Target: a Barstar family protein from an Erysipelotrichia bacterium.

Target sequence (residues cited without a prefix): MNIYILNGKMFTTKKEAYSYLKRILPLPTYFSNNLDSLYDCLVDYLQNATIILINQKDLLDNLNDYGKNIIDVFEDVTKNVENFTFIKQ

Starting antibody Fv (heavy chain H:, light chain L:, each numbered sequentially): VH: EVQLQQSGPELVKPGASVKISCKASGYTFTKYDMNWVKQSHGKSLEWIGDIDPSKGKASYNQKFKARATLTVDKSSSTAYMELRSLTSEDSAVYYCVKGLGGGKPLFIFGVWGTGTTVTVSS VL: DIVMTQSPASLAVSLGQRATISCRASKSVDSNGFSFLHWYQQKPGQPPKLLIYLASILQSGVPVRFSGSGSGTDFTLNIHPVEEEDVATYYCQHALQLPVTFGSGTKLEIK

Computed backbone of the complex, before any changes:
């Protein structure tokens, strides 16, 4: 099982958020820097993974509704992938 | 708000069985493993086992495997622990515990039930 | 089974000072770059409450005056500054393998 820690402070803009996600998560080279692609790639490539988001408030402060949508993607993956775990704080 | 409400205290005789209930609310019951932990008076905490509520499959600490049975009722979001062949060493507080995160657990015990005191006396 | 040894069994600390609680595992609890060690607080008459997981990550709602450190077999919980509400027993727990096991606890009191 692989554990990935995401720091909400690193989600400063939409562009920087996707750059950060690509650096931390094992996303494929065809990842398209959008919410739909993020969902699909998480489902396909991060089976048996635990994602821990720390400093969730900073993510939301920086990105507002888009930050909430990013968090919702991770939560939606937990609903549909048995061995994917998401912890936010 | 996540809550785990346990059944009330039990006074039982040696050799008997006890079945403790744990009613879960505030989250999707089938997405998270339910754990059970024993706390003996004057002793540390002991993990008894866990159960996957979606499949009903349990795993156990070998120390308790012969005498403990974990079950769930998905329709009522309730977990149960039965402990058989009780002795005075089983007198303790028993907790149900929800882990952080769904899926495969890291055994991070995030939300603890209210506790059920079991007293075994002759 | 991995044996978790806490020290001291009890300590008394003045308000505003630092409390340091030690936890040692009988074998390394590290895997894949993470330490599978968690800390709990139990106040009298209450269930345990999660403080820190994976050695150093604070649970949501836990004050930053709590911190965890260490790796391998040796871990530390620090409370600085100690406040009156911190009177409790503190437990470490490993999660590297089954069965997961707990330390015997450290009782903190204010002197």
């Amino acid at each position: 099982m692989n554990i990935y820690i995401l720091n909400g402070k690193m989600f400063t803009t939409k562009k920087e958020a996707y750059s950060y996600l690509k650096r931390i998560l094992p996303l494929p080279t065809y990842f398209s820097n959008n919410l739909d692609s993020l969902y699909d790639c998480l489902v396909d490539y991060l089976q048996n993974a635990t994602i821990i988001l720390i400093n969730q408030k900073d993510l939301l402060d920086n990105l507002n509704d888009y930050g909430k949508n990013i968090i919702d993607v991770f939560e939606d993956v937990t609903k549909n992938v048995e061995n994917f775990t998401f912890i936010k704080q | 708000e996540v809550q785990l409400q346990q059944s009330g205290p039990e006074l039982v005789k040696p050799g008997a069985s006890v079945k403790i209930s744990c009613k879960a609310s505030g989250y999707t019951f089938t997405k998270y493993d339910m754990n059970w932990v024993k706390q003996s008076h004057g002793k540390s905490l002991e993990w008894i086992g866990d159960i996957d509520p979606s499949k009903g499959k349990a795993s156990y600490n070998q120390k308790f495997k012969a005498r403990a049975t974990l079950t769930v009722d998905k329709s009522s979001s309730t977990a149960y622990m039965e402990l058989r062949s009780l002795t005075s060493e089983d007198s303790a507080v028993y907790y149900c515990v929800k882990g952080l995160g769904g899926g495969k657990p890291l055994f991070i015990f995030g939300v603890w039930g209210t506790g059920t005191t079991v007293t075994v006396s002759s | 089974d991995i044996v978790m040894t806490q020290s001291p069994a009890s300590l008394a600390v003045s308000l505003g000072q630092r409390a340091t609680i030690s936890c040692r595992a009988s074998k390394s609890v590290d895997s894949n770059g993470f330490s599978f060690l968690h800390w709990y607080q139990q106040k009298p008459g209450q269930p345990p409450k999660l403080l820190i997981y994976l050695a150093s990550i604070l649970q949501s709602g836990v004050p930053v005056r709590f911190s965890g450190s260490g790796s391998g077999t040796d871990f530390t919980l620090n409370i600085h500054p100690v406040e009156e509400e911190d009177v409790a027993t503190y437990y470490c727990q490993h999660a590297l393998q089954l069965p997961v096991t707990f330390g015997s606890g450290t009782k903190l009191e204010i002197k």

All structures and binding outcomes here were predicted computationally, not measured.

## Mutant 1: L:S60L

L:Ser60, in CDR-L2, only grazed the target's C-terminal Gln89. With leucine in its place, predicted binding was essentially unchanged. The larger side chain rested against Gln89 without apparent benefit, and the starting design remained the template.

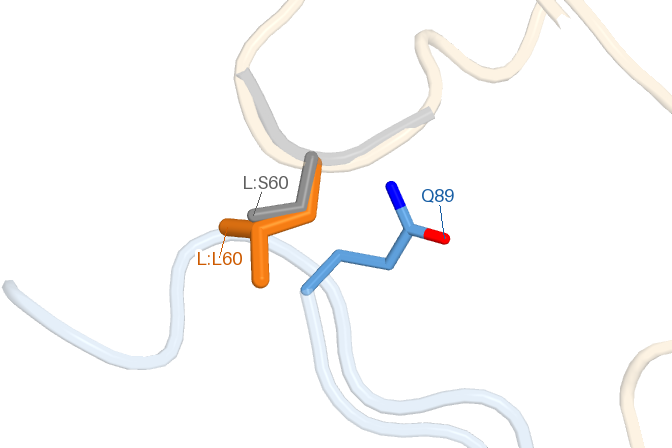
L:S60L beside Gln89, with the old side chain gray, the new one orange and target residues blue. These views use one predicted model apiece and draw its polar contacts as dashes; the text goes by what most predictions agree on, which may be fewer bonds.

## Mutant 2: H:K31Y, H:I108L

H:Lys31 (CDR-H1) lay against Thr78 and hydrogen-bonded to its backbone, while H:Ile108 (CDR-H3) brushed Ile87. The mutant ranked worse and was dropped. No reliable binding pose emerged. Losing the lysine's hydrogen bond was a plausible cause, though the edits were not separated.

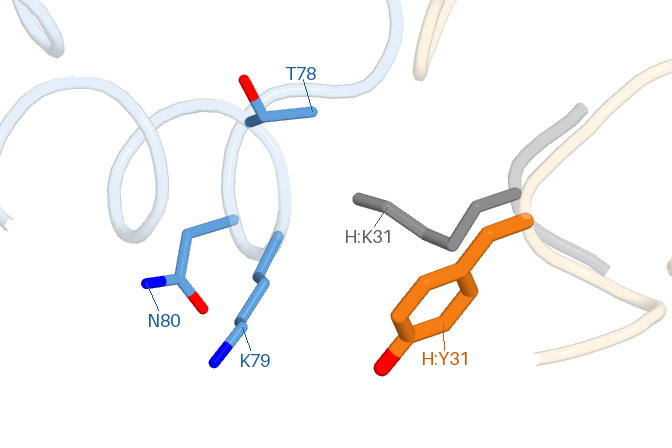
H:K31Y with Thr78, Lys79 and Asn80.

## Mutant 3: L:Q59N

This edit shortened L:Gln59, a CDR-L2 residue in faint contact with Gln89. Predicted affinity held steady, and the template stayed. Asparagine offered the same amide chemistry and made equally marginal contact.

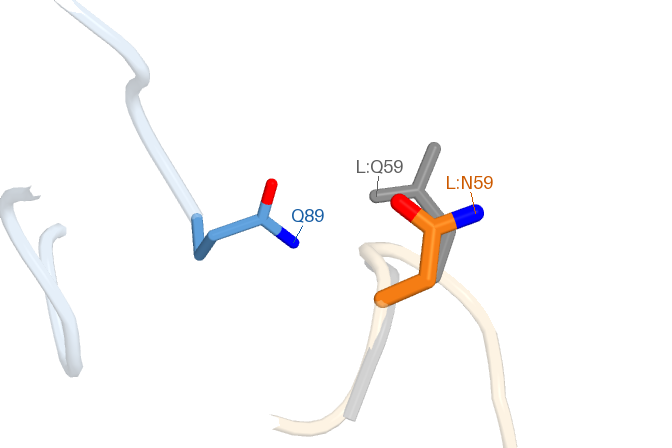
L:Q59N near Gln89.

## Mutant 4: H:L106Y, L:S60N

H:Leu106 in CDR-H3 leaned on Met1, and L:Ser60 skimmed Gln89. Predicted binding was weaker, so neither edit was kept. The complex could not be modelled with confidence; a bulky, partly polar ring may have fitted poorly in leucine's place.

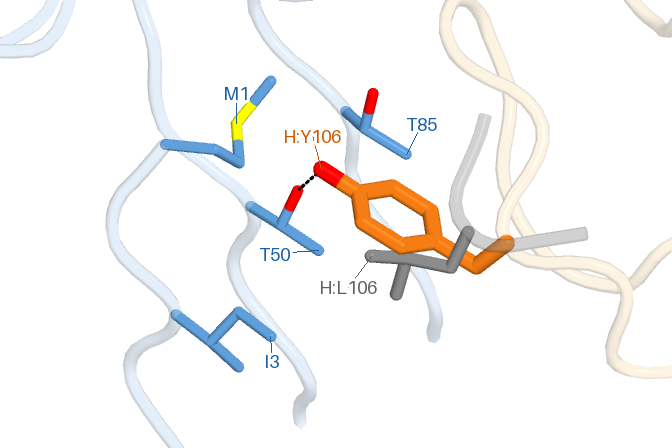
H:L106Y with Met1, Ile3, Thr50 and Thr85.

## Mutant 5: H:G103K, L:L58E, L:S60L

H:Gly103 (CDR-H3) had little contact with Thr85. In CDR-L2, the backbone of L:Leu58 hydrogen-bonded to Gln89, which L:Ser60 just reached. Predicted affinity increased, and this mutant became the template.

H:Lys103 formed a salt bridge with Glu82. L:Glu58 lost the bond to Gln89, but L:Leu60 now made one through its backbone and also lay against that residue. L:Ile57 gained contact with Ile52. The new charge pairing and the rearranged CDR-L2 contacts could both have contributed.

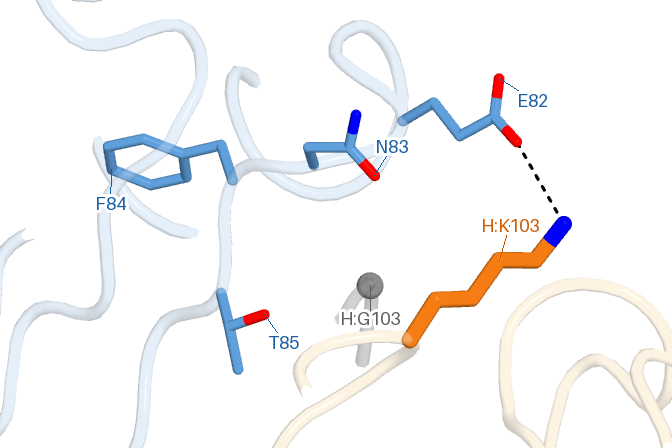
H:G103K with Glu82, Asn83, Phe84 and Thr85.

## Mutant 6: H:P105A, L:Q59N

H:Pro105 (CDR-H3) sat at the edge of Met1, and L:Gln59 by now hydrogen-bonded to Gln89. The pair ranked better and was carried forward.

L:Asn59 kept the bond, while H:Ala105 had no consistent contact. H:Leu106 gained Ile3, and H:Lys104 left Asn83. Removing proline's rigid ring may have let the loop settle differently, although that edit was never tested alone.

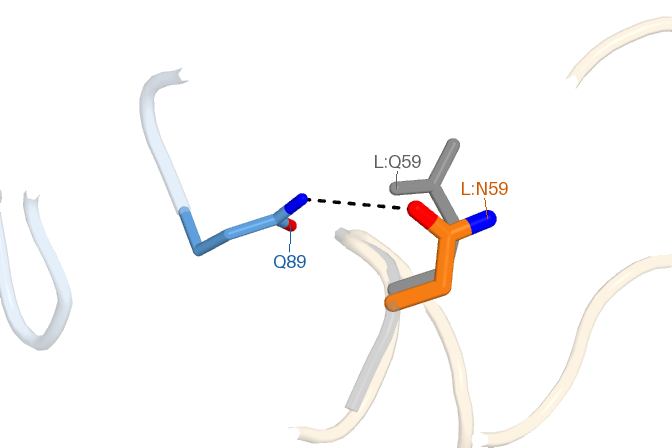
L:Q59N beside Gln89.

## Mutant 7: L:L60S

L:Leu60, which nestled against Gln89 and bonded to it through the backbone, was returned to serine. Predicted affinity decreased, so leucine stayed. The hydrogen bond survived, but the side-chain packing did not. Leucine had been neutral in the starting design, so its value apparently depended on the surrounding edits.

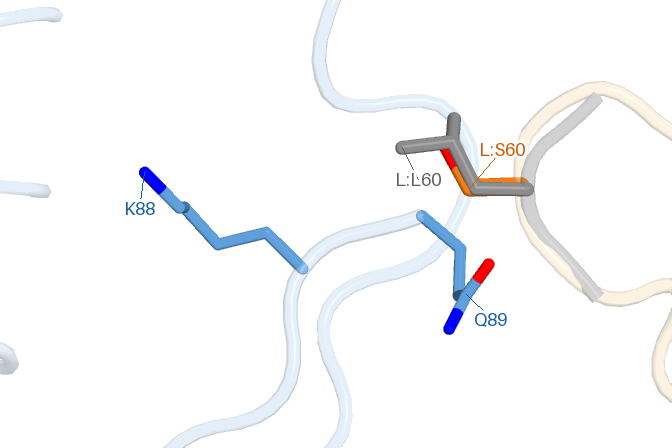
L:L60S with Lys88 and Gln89.

## Mutant 8: L:N32R, L:L96S

Neither L:Asn32 (CDR-L1) nor L:Leu96 (CDR-L3) consistently touched the target in the template. Predicted binding was stronger, and both edits were adopted.

L:Arg32 hydrogen-bonded to the Met1 backbone, restoring a link that asparagine had made in the starting design. Its longer reach may have helped, though an indirect effect of L:Ser96, still out of contact, could not be excluded.

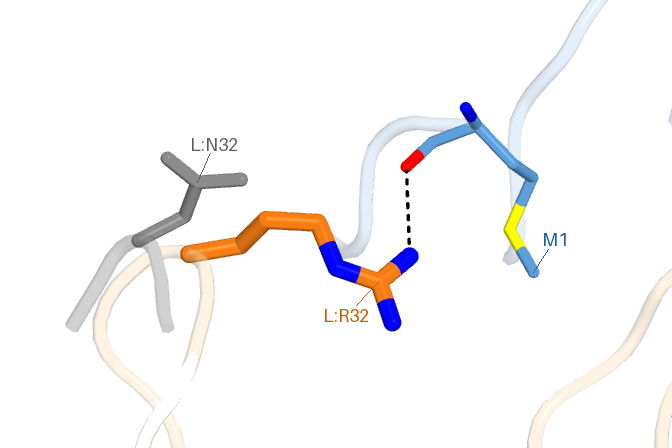
L:N32R near Met1.

## Mutant 9: L:F34K, L:L60Q

L:Phe34 (CDR-L1) covered Ile3 and Ile5, while L:Leu60 rested on Gln89. This combination ranked worse and was set aside.

L:Lys34 still reached both isoleucines and added a hydrogen bond to the Ile3 backbone, but it probably paid for bringing charge to a hydrophobic patch. L:Gln60, like serine before it, kept the backbone bond and lost the packing.

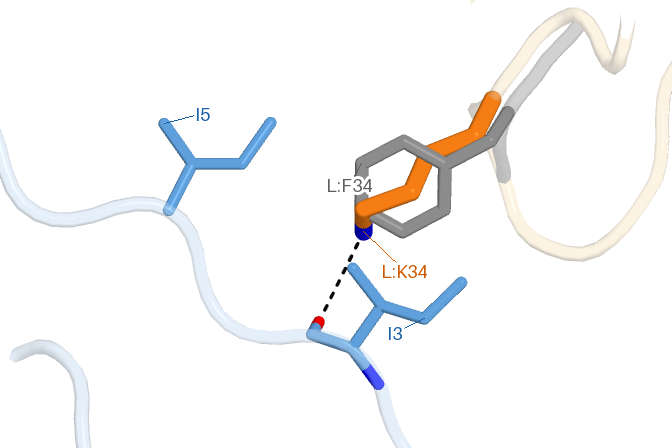
L:F34K with Ile3 and Ile5.

## Mutant 10: H:S54Y, H:G102N, H:A105F

H:Ser54 (CDR-H2) grazed Glu82, the backbone of H:Gly102 (CDR-H3) hydrogen-bonded to Thr85, and H:Ala105 had no regular partner. Together the edits decreased predicted affinity, and the template stood.

H:Tyr54 made no lasting contact. H:Asn102 added bonds to Thr85 and the Glu82 backbone, and H:Phe105 met Met1 and Ile3. However, H:Lys31 lost its packing against Thr78 and its bonds to the Val81 and Glu82 backbones, suggesting that the added bulk displaced a more useful contact.

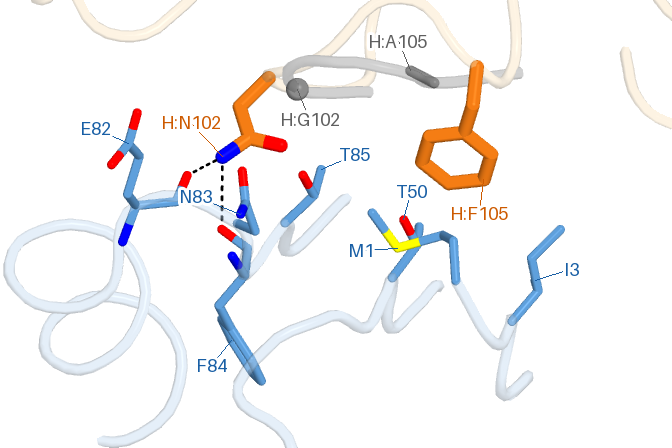
H:G102N and H:A105F with Met1, Ile3, Glu82 and Thr85.

## Mutant 11: H:A105K, L:F34L

H:Ala105 stood clear of the target, whereas L:Phe34 spanned Ile3 and Ile5. The mutant was weaker in predicted binding and was discarded.

H:Lys105 scarcely reached Met1, L:Leu34 retained only Ile3, and H:Gly102 lost its bond to Thr85. Leucine seemed too small to cover the patch, though either edit could have been responsible.

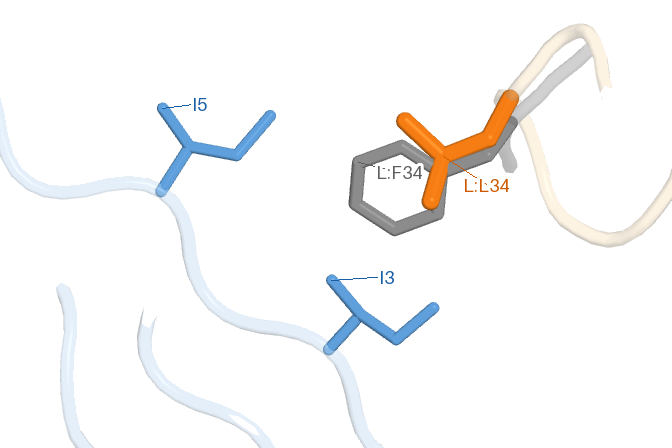
L:F34L with Ile3 and Ile5.

## Mutant 12: H:L106K, L:E58H

H:Leu106 sat against Met1 and Ile3, and L:Glu58 was on the fringe of Gln89. The result ranked far worse and was not kept. With no dependable pose, new contacts could not be assigned, but a charge facing those hydrophobic residues was the likelier problem.

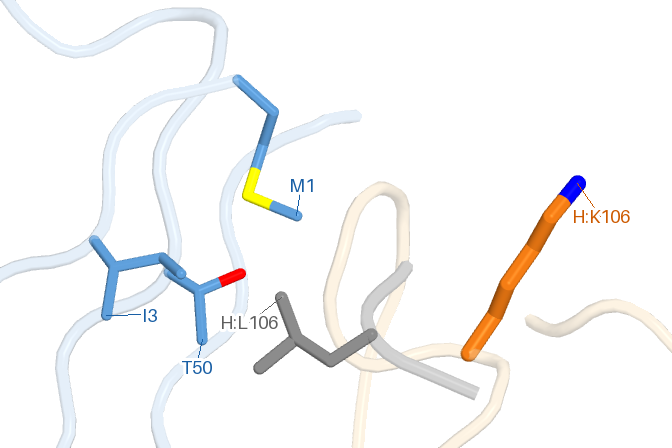
H:L106K laid onto the template's pose, with Met1, Ile3 and Thr50.

## Mutant 13: H:I108V

H:Ile108, which had no persistent target contact at this stage, was shortened by a methyl group. Predicted affinity increased, making this the new template.

Valine did not engage the target either, but H:Gly102 gained a backbone hydrogen bond to Thr50 and H:Ala105 settled against Met1. The effect was presumably indirect, through the shape of CDR-H3.

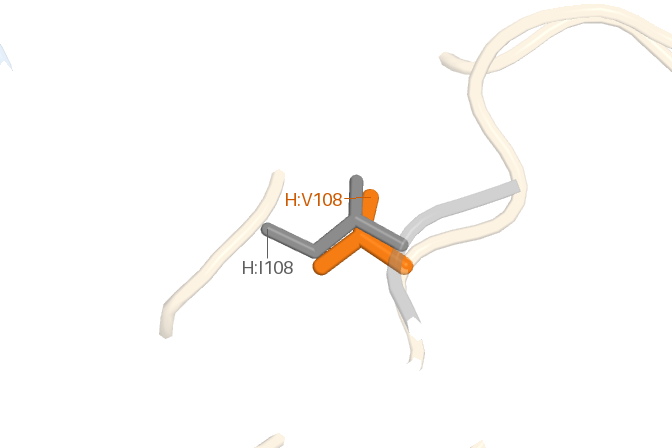
H:I108V, with no target residue close enough to be drawn.

## Mutant 14: H:S54R, H:G102E

H:Ser54 lightly touched Glu82, and the H:Gly102 backbone bonded to Thr50 and Thr85. Predicted binding weakened, leaving the template in place.

H:Arg54 formed a salt bridge with Glu82. H:Glu102 contacted Asn83 and bonded to Thr85 and the Phe84 backbone, while H:Lys103 gained a bond to Asn83. The Thr50 bond disappeared, but the contacts otherwise did little to explain the decline.

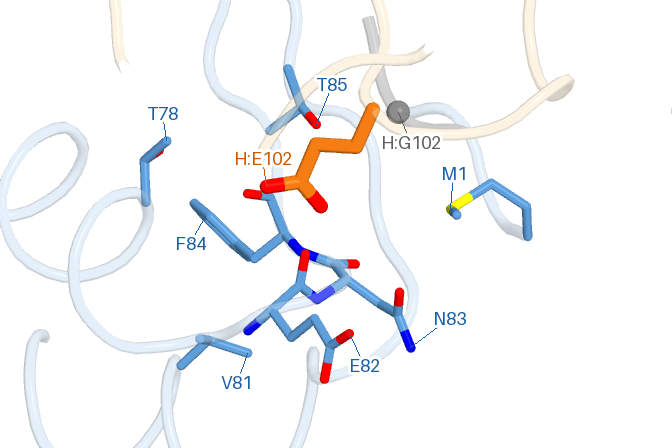
H:G102E with Glu82, Asn83, Phe84 and Thr85.

## Mutant 15: H:L106W

H:Leu106, then resting on Ile3, became tryptophan. The mutant ranked worse, and leucine was retained.

The indole spread across Ile3, Thr50, Ile52 and Ile87, yet H:Gly102 lost Thr50 and H:Ala105 lost Met1. Those were the contacts gained with H:I108V, suggesting that the large ring disturbed the loop's fit.

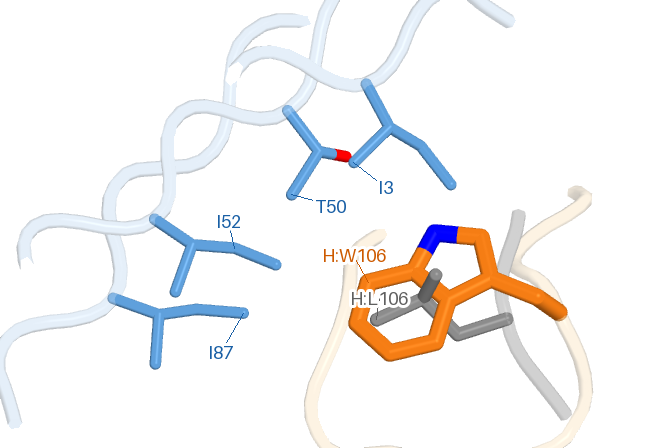
H:L106W with Ile3, Thr50, Ile52 and Ile87.

## Mutant 16: H:G102Q, L:F34Y

H:Gly102 held Thr50 and Thr85 through its backbone, and L:Phe34 lay over Ile3 and Ile5. Predicted affinity decreased sharply, and both edits were rejected.

L:Tyr34 kept both isoleucines and bonded to the Ile3 backbone. H:Gln102 kept Thr85 and bonded to the Phe84 backbone but lost Thr50, while H:Lys31 lost its bonds to the Val81, Glu82 and Phe84 backbones. As with asparagine, a side chain at H:102 may have crowded out the lysine.

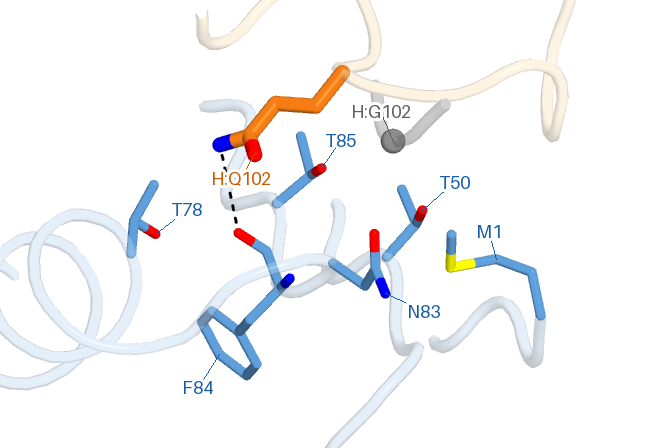
H:G102Q with Thr50, Thr78, Phe84 and Thr85.

## The resulting design

Mutant 13 was the best overall, ranking far better than the start with a confidently predicted interface. It carried H:G103K, H:P105A, H:I108V, L:N32R, L:L58E, L:Q59N, L:S60L and L:L96S.

Final sequence: VH: EVQLQQSGPELVKPGASVKISCKASGYTFTKYDMNWVKQSHGKSLEWIGDIDPSKGKASYNQKFKARATLTVDKSSSTAYMELRSLTSEDSAVYYCVKGLGGKKALFVFGVWGTGTTVTVSS VL: DIVMTQSPASLAVSLGQRATISCRASKSVDSRGFSFLHWYQQKPGQPPKLLIYLASIENLGVPVRFSGSGSGTDFTLNIHPVEEEDVATYYCQHASQLPVTFGSGTKLEIK

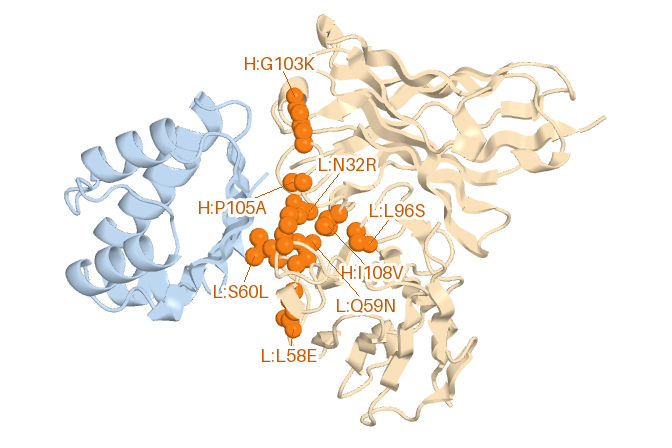
The final complex, with the target pale blue, the binder pale orange and side chains that differ from the start as orange spheres.

## What the target wants

The predictions favored hydrophobic cover for the target's strands: H:Leu106 and L:Phe36 on Ile3, L:Phe34 across Ile3 and Ile5, L:Ile57 on Ile5 and Ile52, and H:Leu100 on Ile87. Long, basic side chains suited the margins, with H:Lys31 bonding to the backbone from Thr78 to Phe84, H:Lys103 pairing with Glu82, and L:Arg32 reaching the Met1 backbone. Gln89 was held by hydrogen bonds and packing from L:Tyr53 and L:Leu60, plus the amide of L:Asn59.

In CDR-H3, the favored residues were compact: glycine at H:102, bonding to Thr50 and Thr85, alanine at H:105 and valine at H:108. The predictions argued against aromatic bulk or charge at H:106, and against replacing H:Gly102, H:Lys31 or L:Phe34, although those three were only changed alongside other edits. Extra contacts did not improve predicted binding when they cost the backbone hydrogen bonds of H:Lys31 or H:Gly102.